User: The target is the bacterial recombination protein RecR.

Target sequence: MTDSDICPICSSDKRDKKQIMVVENSRDMSAYEHTGKYSGVYHVLHGAISPMLGIGPDDIRLKELMARLKDDIEEVIIATNSSLEGETTATYITKLIKPLGIKVSRIASGVPVGGDIENIDEVTLLRALDGRIIL

Starting binder: RSEREAINEEKRLGRELFERVKRELPEKFGPGTKLSIEAYREGGRYVVDVEVEDENGDEYSPDNIWLAVQVRYIVLLYLRLNQ

Predicted starting complex, target first:
Amino acid sequence: MTDSDICPICSSDKRDKKQIMVVENSRDMSAYEHTGKYSGVYHVLHGAISPMLGIGPDDIRLKELMARLKDDIEEVIIATNSSLEGETTATYITKLIKPLGIKVSRIASGVPVGGDIENIDEVTLLRALDGRIIL
Amino acid sequence: RSEREAINEEKRLGRELFERVKRELPEKFGPGTKLSIEAYREGGRYVVDVEVEDENGDEYSPDNIWLAVQVRYIVLLYLRLNQ
């Protein structure tokens, strides 16, 4: 299935296509990519779940994420922001994917509450990735 | 805050949460729907886990997951506004 959110990074033969890092937007993807230490592919949701704003699962690219899990995906790393909406999105994805037997992890909470990933220094991002919690 | 005050606040929030959930999501809570809410503090923040299970014991349907996540969101929002 073709996913309109697939970027050139995700198409590269040099990437570990069995790891998907889920981010809210392209800026967050770029922050992790600039570390040079993540070798998997990305999925950009283009938003986050917010019951207050009327943004549900059908309003972000979650259907497209689920379609990508049909292949030999070994791990989904949820790297949404630490905001209420980002954590809500992470919880929804975890509950949806966990019964499928796929490894689900969440970046470590060393990223400040309410902080945007794009504004966090490289060392802190790497520590969050390395210290991710298997869910 | 004393331990007794924390316990009383937890009970007050639980009651208010239950009433808010019933008000905010009335069409989703039939007589056979089971709702479980667990909330506690860890490292200066709230941890909230919500399970929703219909009368058939199905908690993994997208509708039940969405309901659980909405309840969790309301709990967290309420707890943060009352800090």

Model: Every structure and binding effect discussed here is predicted, not measured.

User: What happens if the binder changes aspartate 49 to arginine, valine 69 to isoleucine and arginine 80 to phenylalanine?

Model: Asp49 grazes target Lys95, Val69 rests on target Thr91 and Tyr92, and Arg80 on target Leu84. This mutant is predicted to bind much worse. Ile69 adds target Lys95, but Arg49 and Phe80 make no lasting contact. Losing the Leu84 packing may contribute.

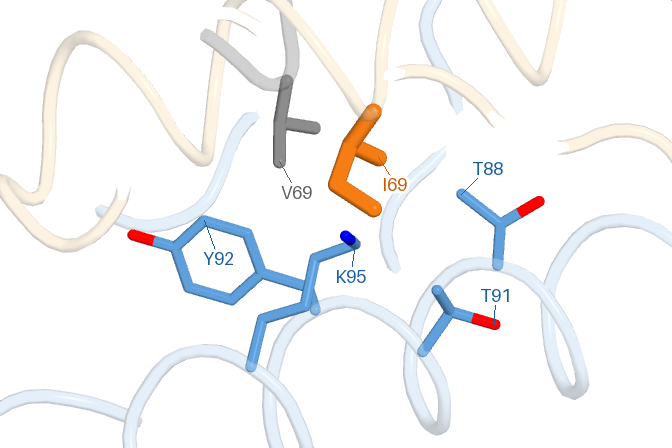
Valine 69 to isoleucine near target Thr91, Tyr92 and Lys95, with the old side chain gray, the new one orange and target residues blue. Only one of the repeated predictions is pictured each time, with dashes for its possible hydrogen bonds; the text goes by what most predictions agree on, which may be fewer bonds.

User: And tyrosine 73 to tryptophan, leucine 76 to phenylalanine and leucine 77 to glutamate?

Model: All three touch target Leu84, and Leu77 also meets target Met52. Tyr73 covers target Pro51, Met52 and Thr88 and hydrogen-bonds to Glu85. The modelled interface deteriorates sharply, leaving no reliable placement. Larger rings and a charge probably suit this greasy patch poorly.

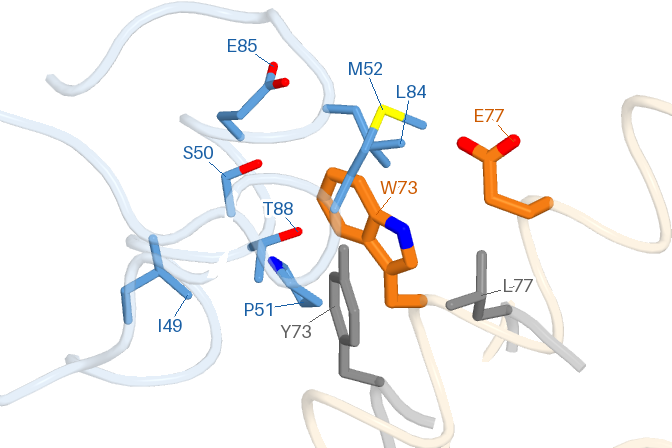
Tyrosine 73 to tryptophan and leucine 77 to glutamate near target Met52, Leu84 and Glu85.

User: What about arginine 72 to tryptophan, tyrosine 73 to glutamine and leucine 77 to isoleucine?

Model: Arg72 hydrogen-bonds to target Thr91, while Tyr73 and Leu77 share target Met52 and Leu84. Predicted binding is worse. Trp72 moves to target Glu87 and Thr88, and Gln73 hydrogen-bonds to target Thr88 and the Met52 backbone. Leu76 and Ile77 lose target Leu84, which the new bonds apparently cannot offset.

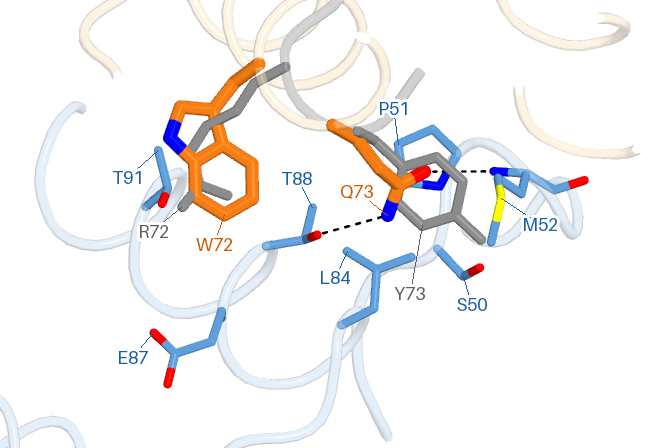
Tyrosine 73 to glutamine and arginine 72 to tryptophan near target Met52, Thr88 and Thr91.

User: Arginine 1 to serine, isoleucine 65 to leucine and leucine 77 to lysine?

Model: Arg1 has no steady partner, Ile65 nestles against target Tyr92, Lys95 and Leu96, and Leu77 against target Met52 and Leu84. The mutant is predicted to bind far worse, with no dependable position. Reshaping one hydrophobic contact while charging another may be responsible.

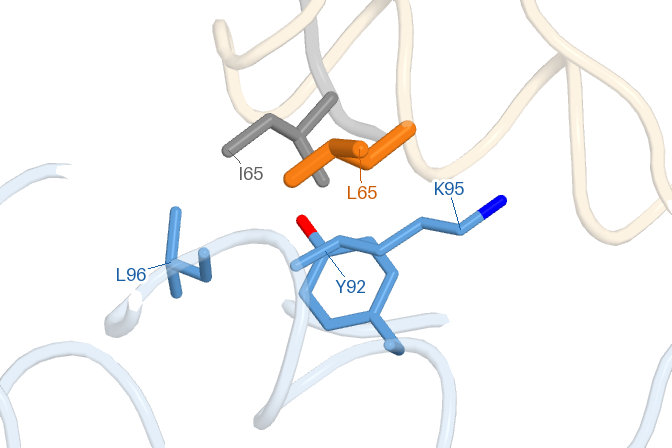
Isoleucine 65 to leucine near target Tyr92, Lys95 and Leu96.

User: How about valine 48 to alanine, proline 62 to glutamate and asparagine 64 to tyrosine?

Model: Only Pro62 reaches the target, brushing its Tyr92. The modelled interface improves, and this mutant becomes the parent sequence. Glu62 lies against target Leu96, while Ala48 and Tyr64 make no steady contact. Binder Leu13 gains target Met52 as Leu77 loses it, and Leu17 and Gln70 gain target Pro51. The extra packing may help, though no substitution can be credited alone.

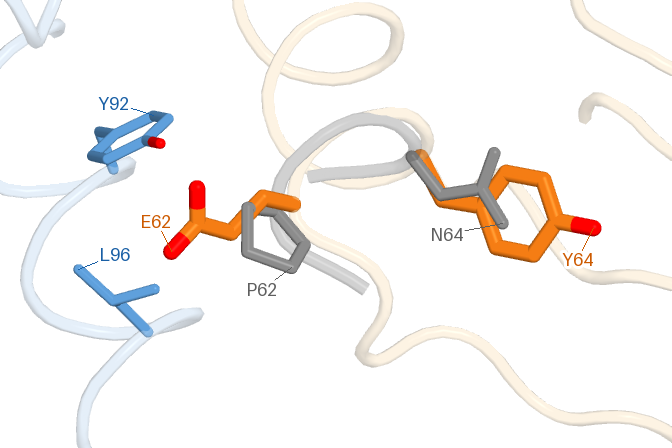
Proline 62 to glutamate and asparagine 64 to tyrosine, with target Tyr92 and Leu96.

User: From there, glutamate 10 to glutamine, valine 50 to lysine and isoleucine 65 to methionine?

Model: Glu10 touches target Met52, Val50 makes a backbone hydrogen bond to target Lys95, and Ile65 sits beside target Tyr92. Predicted binding is much worse. Gln10 keeps its contact, but Lys50 loses the bond and Met65 loses Tyr92. Binder Val69 and Arg72 also leave target Thr91, suggesting looser seating along that helix.

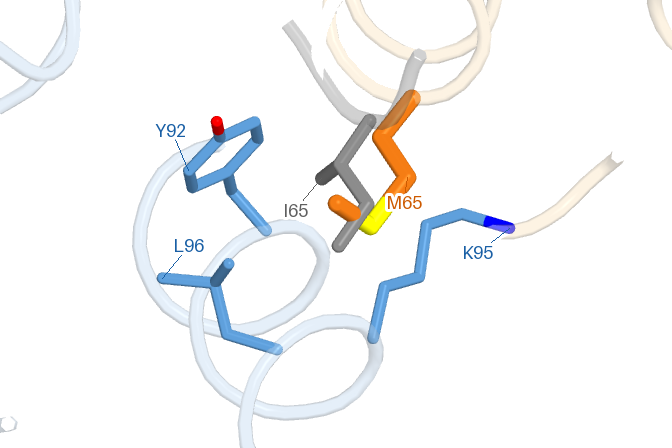
Isoleucine 65 to methionine near target Tyr92, Lys95 and Leu96.

User: Leucine 13 to histidine, arginine 45 to glutamate and glutamate 51 to lysine?

Model: Leu13 touches target Met52, Arg45 skims target Ser109, and Glu51 forms a salt bridge with target Lys95. Predicted binding is essentially unchanged, and the parent sequence stays. His13 and Lys51 lose their contacts, Glu45 skims target Val113, and binder Leu77 regains target Met52. The salt bridge seems dispensable.

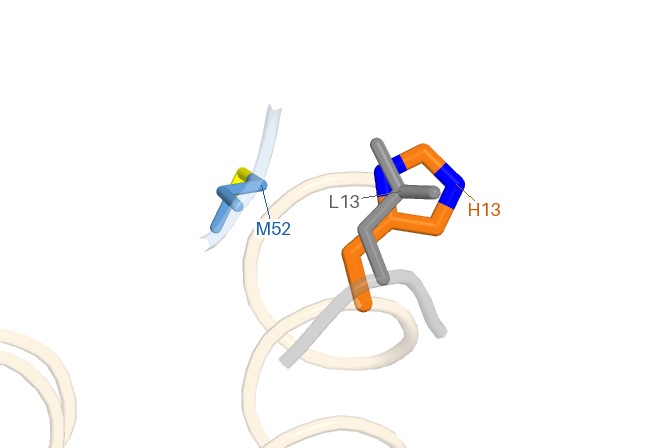
Leucine 13 to histidine near target Met52.

User: What of arginine 20 to threonine, glutamine 70 to tyrosine and arginine 72 to tyrosine?

Model: Arg20 grazes target Pro51, Gln70 rests on it, and Arg72 lies on target Thr91. The modelled interface deteriorates greatly. Thr20 loses contact, Tyr70 keeps Pro51, and Tyr72 switches to target Thr88. Binder Tyr73 loses its bond to target Glu85, perhaps disturbed by the new rings nearby.

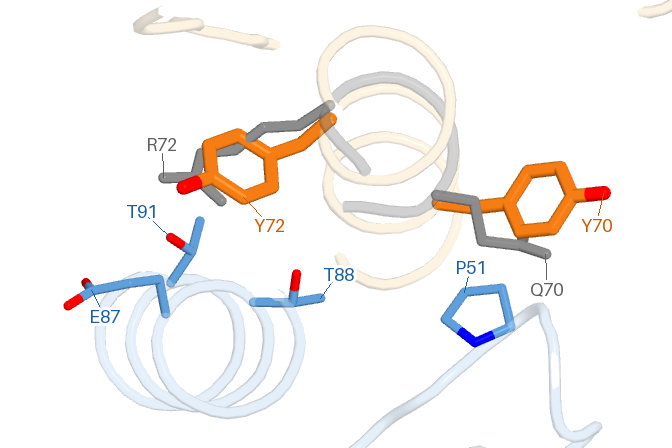
Arginine 72 to tyrosine and glutamine 70 to tyrosine near target Pro51, Thr88 and Thr91.

User: Leucine 13 to phenylalanine, tyrosine 60 to phenylalanine and tyrosine 73 to tryptophan?

Model: Leu13 meets target Met52, Tyr60 meets target Pro99, and Tyr73 spans the patch around target Glu85. This mutant is predicted to bind far worse. The binder shifts, leaving Phe13 without a partner, Phe60 grazing target Lys95, and Trp73 on target Leu84 and Glu87. Tryptophan plausibly cannot reproduce tyrosine's fit and hydroxyl bond.

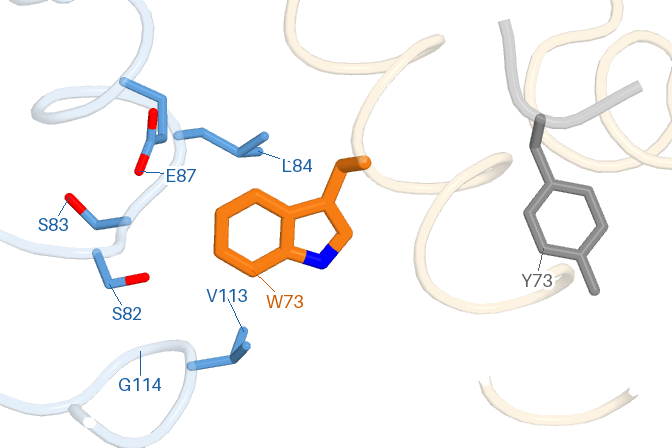
Tyrosine 73 to tryptophan near target Leu84 and Glu87, with the old binder laid onto the new pose.

User: Suppose arginine 20 to glycine, arginine 45 to serine and leucine 76 to tryptophan?

Model: The arginines brush target Pro51 and Ser109, and Leu76 sits on target Leu84. The modelled interface deteriorates markedly. Trp76 keeps Leu84, Gly20 and Ser45 lose contact, and binder Tyr73 packs less against target Glu85. Those small differences hardly explain the drop, though glycine could destabilize the binder's first helix.

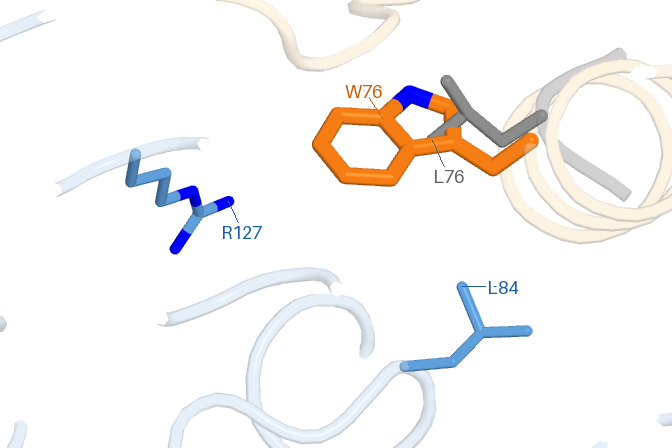
Leucine 76 to tryptophan with target Leu84 and Arg127, the old binder laid onto the new pose.

User: Valine 50 to tyrosine, alanine 68 to glutamate and arginine 72 to leucine?

Model: Val50 bonds to target Lys95 through its backbone, Ala68 grazes that lysine, and Arg72 touches target Thr91. Predicted binding is worse. Leu72 keeps Thr91, and Glu68 takes over the Lys95 salt bridge from binder Glu51. Tyr50 loses the backbone bond, which may outweigh the new pairing.

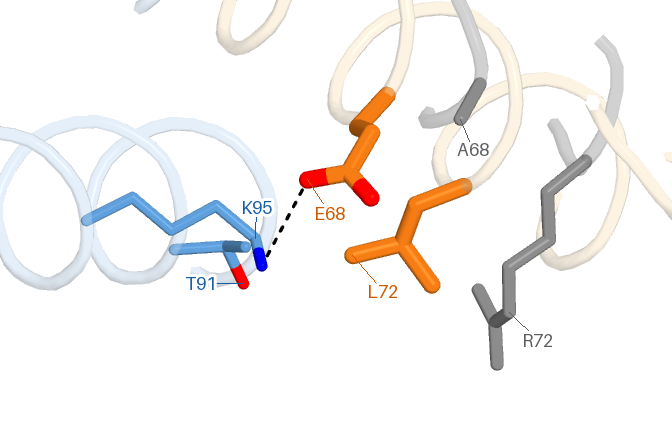
Arginine 72 to leucine and alanine 68 to glutamate near target Thr91 and Lys95, with the old binder laid onto the new pose.

User: And glutamate 10 to arginine, leucine 17 to phenylalanine and tyrosine 73 to arginine?

Model: Glu10 touches target Met52, Leu17 touches target Pro51, and Tyr73 covers both. The mutant is predicted to bind much worse. The binder docks differently, with Arg10 and Phe17 out of contact and Arg73 on target Leu84 and the Ser82 backbone. A flexible, charged chain probably replaces the ring poorly.

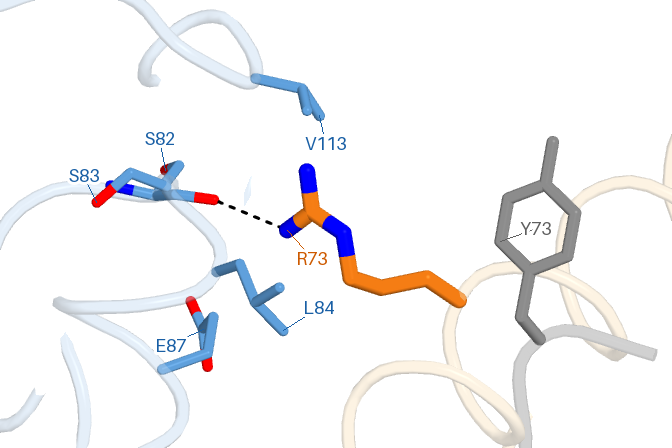
Tyrosine 73 to arginine near target Ser82 and Leu84, with the old binder laid onto the new pose.

User: Glutamate 62 to glycine, isoleucine 65 to lysine and leucine 77 to methionine?

Model: Glu62 and Ile65 share target Leu96, and Leu77 rests on target Leu84. The modelled interface deteriorates severely, and no credible arrangement emerges. Lys65 would put positive charge on a hydrophobic spot beside target Lys95, a likely liability.

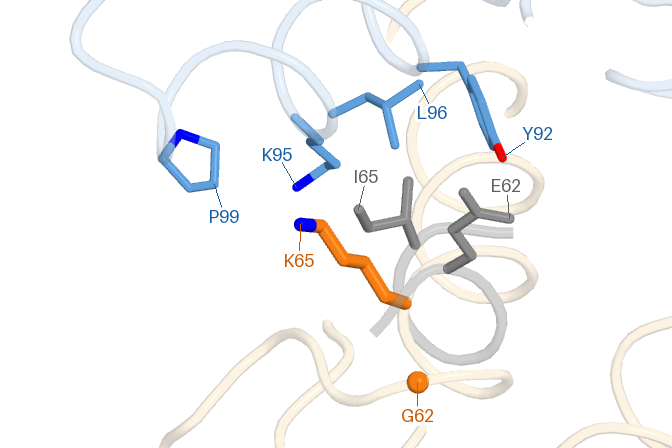
Isoleucine 65 to lysine and glutamate 62 to glycine near target Tyr92, Lys95 and Leu96, with the mutant laid onto the earlier design's pose.

User: What about arginine 72 to threonine, leucine 77 to serine and arginine 80 to tyrosine?

Model: Arg72 lies on target Thr91, the other two on target Leu84. Predicted binding is far worse. Thr72 and Ser77 keep their partners, but Tyr80 moves to target Val113. Binder Arg45 pairs with target Glu87 yet approaches the like-charged Arg106. Thinner cover over Leu84 may contribute.

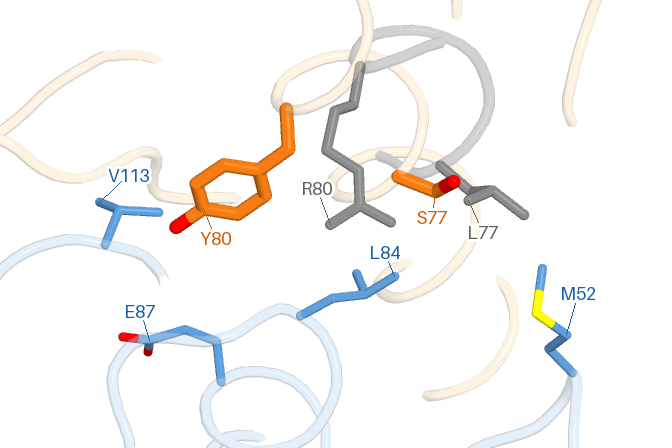
Arginine 80 to tyrosine and leucine 77 to serine near target Met52, Leu84 and Val113.

User: Tyrosine 60 to methionine, valine 69 to serine and arginine 80 to isoleucine?

Model: Tyr60 touches target Pro99, Val69 target Thr91 and Tyr92, and Arg80 target Leu84. This mutant is predicted to bind much worse, and its position is uncertain. Serine may remove needed hydrophobic packing from the middle of the binding helix.

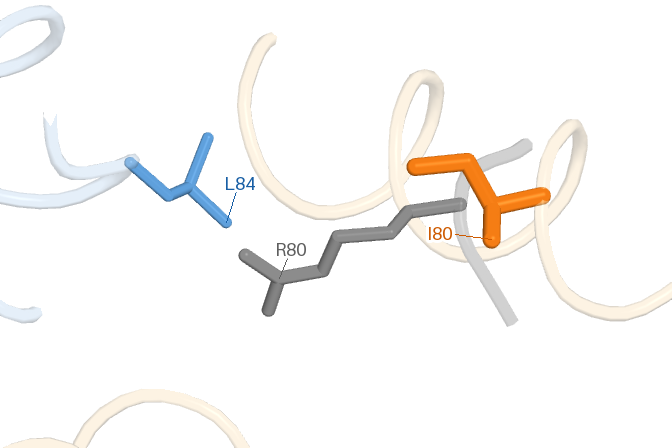
Arginine 80 to isoleucine near target Leu84, with the mutant laid onto the earlier design's pose.

User: How about glutamate 10 to alanine, glutamate 38 to threonine and tyrosine 60 to aspartate?

Model: Glu10 touches target Met52, Glu38 has no steady partner, and Tyr60 rests on target Pro99. The modelled interface improves greatly, making this the parent sequence. Asp60 keeps Pro99, while Ala10 and Thr38 make no lasting contact. Binder Leu77 regains target Met52 as Leu13, Leu17 and Gln70 disengage. Aspartate might complement nearby target Lys95, but no salt bridge appears, and the contacts leave the gain largely unexplained.

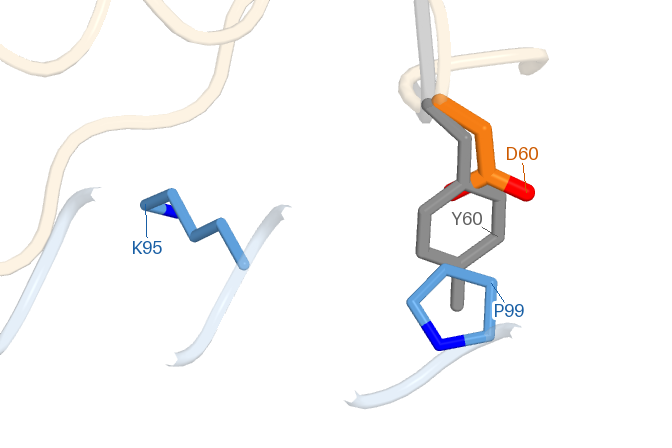
Tyrosine 60 to aspartate near target Lys95 and Pro99.

User: From there, arginine 41 to tyrosine, arginine 45 to asparagine and arginine 72 to glutamine?

Model: Only Arg72 has a steady partner, lying against target Thr91 and hydrogen-bonding to it. Predicted binding is far worse. Gln72 merely grazes Thr91, and Tyr41 and Asn45 stay unengaged. Glutamine may lack the reach, though the overall loss of positive charge could also matter.

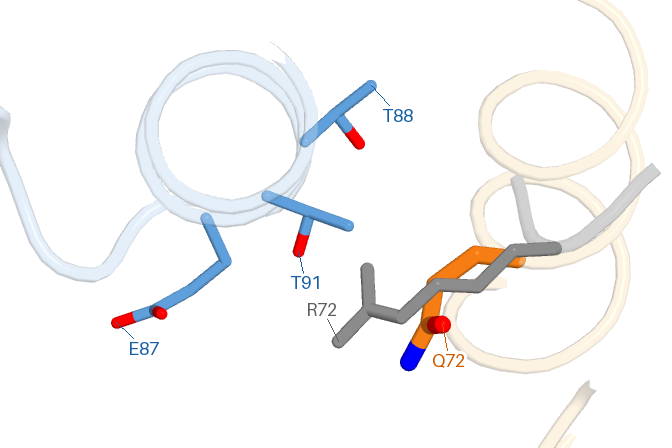
Arginine 72 to glutamine near target Glu87, Thr88 and Thr91.

User: Tyrosine 73 to leucine, leucine 76 to tyrosine and leucine 77 to phenylalanine?

Model: Together these surround target Leu84, with Tyr73 bonded to target Glu85. The modelled interface deteriorates sharply. In a different binding arrangement, Leu73 keeps only Leu84, Tyr76 loses contact and Phe77 moves to target Val113. The patch seems to need a particular shape as well as hydrophobicity.

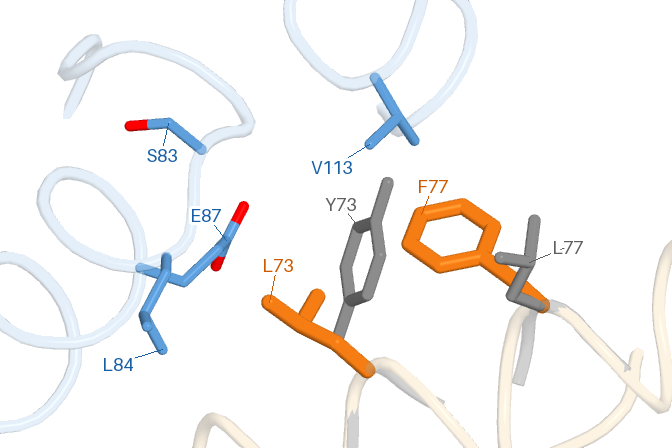
Tyrosine 73 to leucine and leucine 77 to phenylalanine near target Leu84 and Val113, with the old binder laid onto the new pose.

User: Arginine 45 to lysine, glutamate 62 to aspartate and leucine 76 to valine?

Model: Arg45 has no steady partner, Glu62 touches target Leu96, and Leu76 target Leu84. The modelled interface holds about level, so the parent sequence stays. Lys45 brushes target Ser82 and Glu87, Asp62 brushes target Tyr92 and Leu96, and Val76 keeps Leu84. Binder Arg72 loses its hydrogen bond to target Thr91, suggesting that bond is not essential.

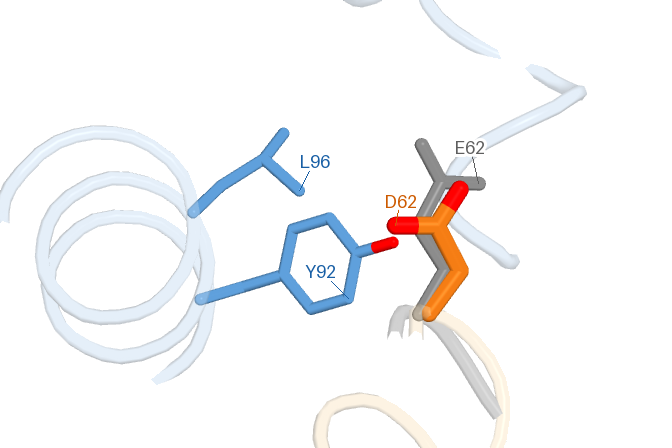
Glutamate 62 to aspartate near target Tyr92 and Leu96.

User: Which design is best overall, and what does this target want?

Model: The best carries glutamate 10 to alanine, glutamate 38 to threonine, valine 48 to alanine, tyrosine 60 to aspartate, proline 62 to glutamate and asparagine 64 to tyrosine. It is predicted to bind far better than the start, with a confidently modelled interface.

Final binder: RSEREAINEAKRLGRELFERVKRELPEKFGPGTKLSITAYREGGRYVADVEVEDENGDEDSEDYIWLAVQVRYIVLLYLRLNQ

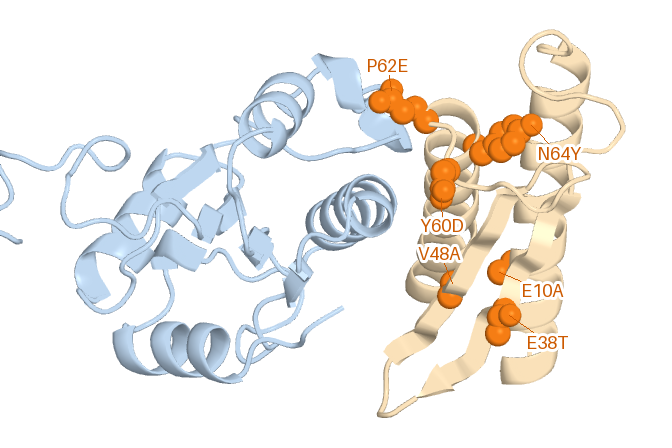
The whole final complex, with the target pale blue, the binder pale orange and side chains that differ from the start as orange spheres.

The predictions favor preserving the face of the binder's second helix, although substitutions always come in groups, so individual preferences are inferences. Tyr73 supplies a ring for target Pro51, Met52, Leu84 and Thr88 and a hydroxyl for Glu85. Around target Leu84, the models favor leucine at binder position 77, leucine or valine at 76 and the long chain of Arg80.

Further along, compact, branched Ile65 and Val69 suit target Tyr92 and Lys95, and Arg72 suits target Thr91. Trp66, never substituted, covers target Ile49, Gly56, Pro57 and Tyr92. At the edge, the predictions favor Val50 with its backbone bond to target Lys95, and accommodate acidic residues at 60 and 62.

They favor making changes at the periphery, while avoiding charges at 65, 73 and 77, aromatic rings at 72, 76 and 80, and any of the tested replacements for Tyr73.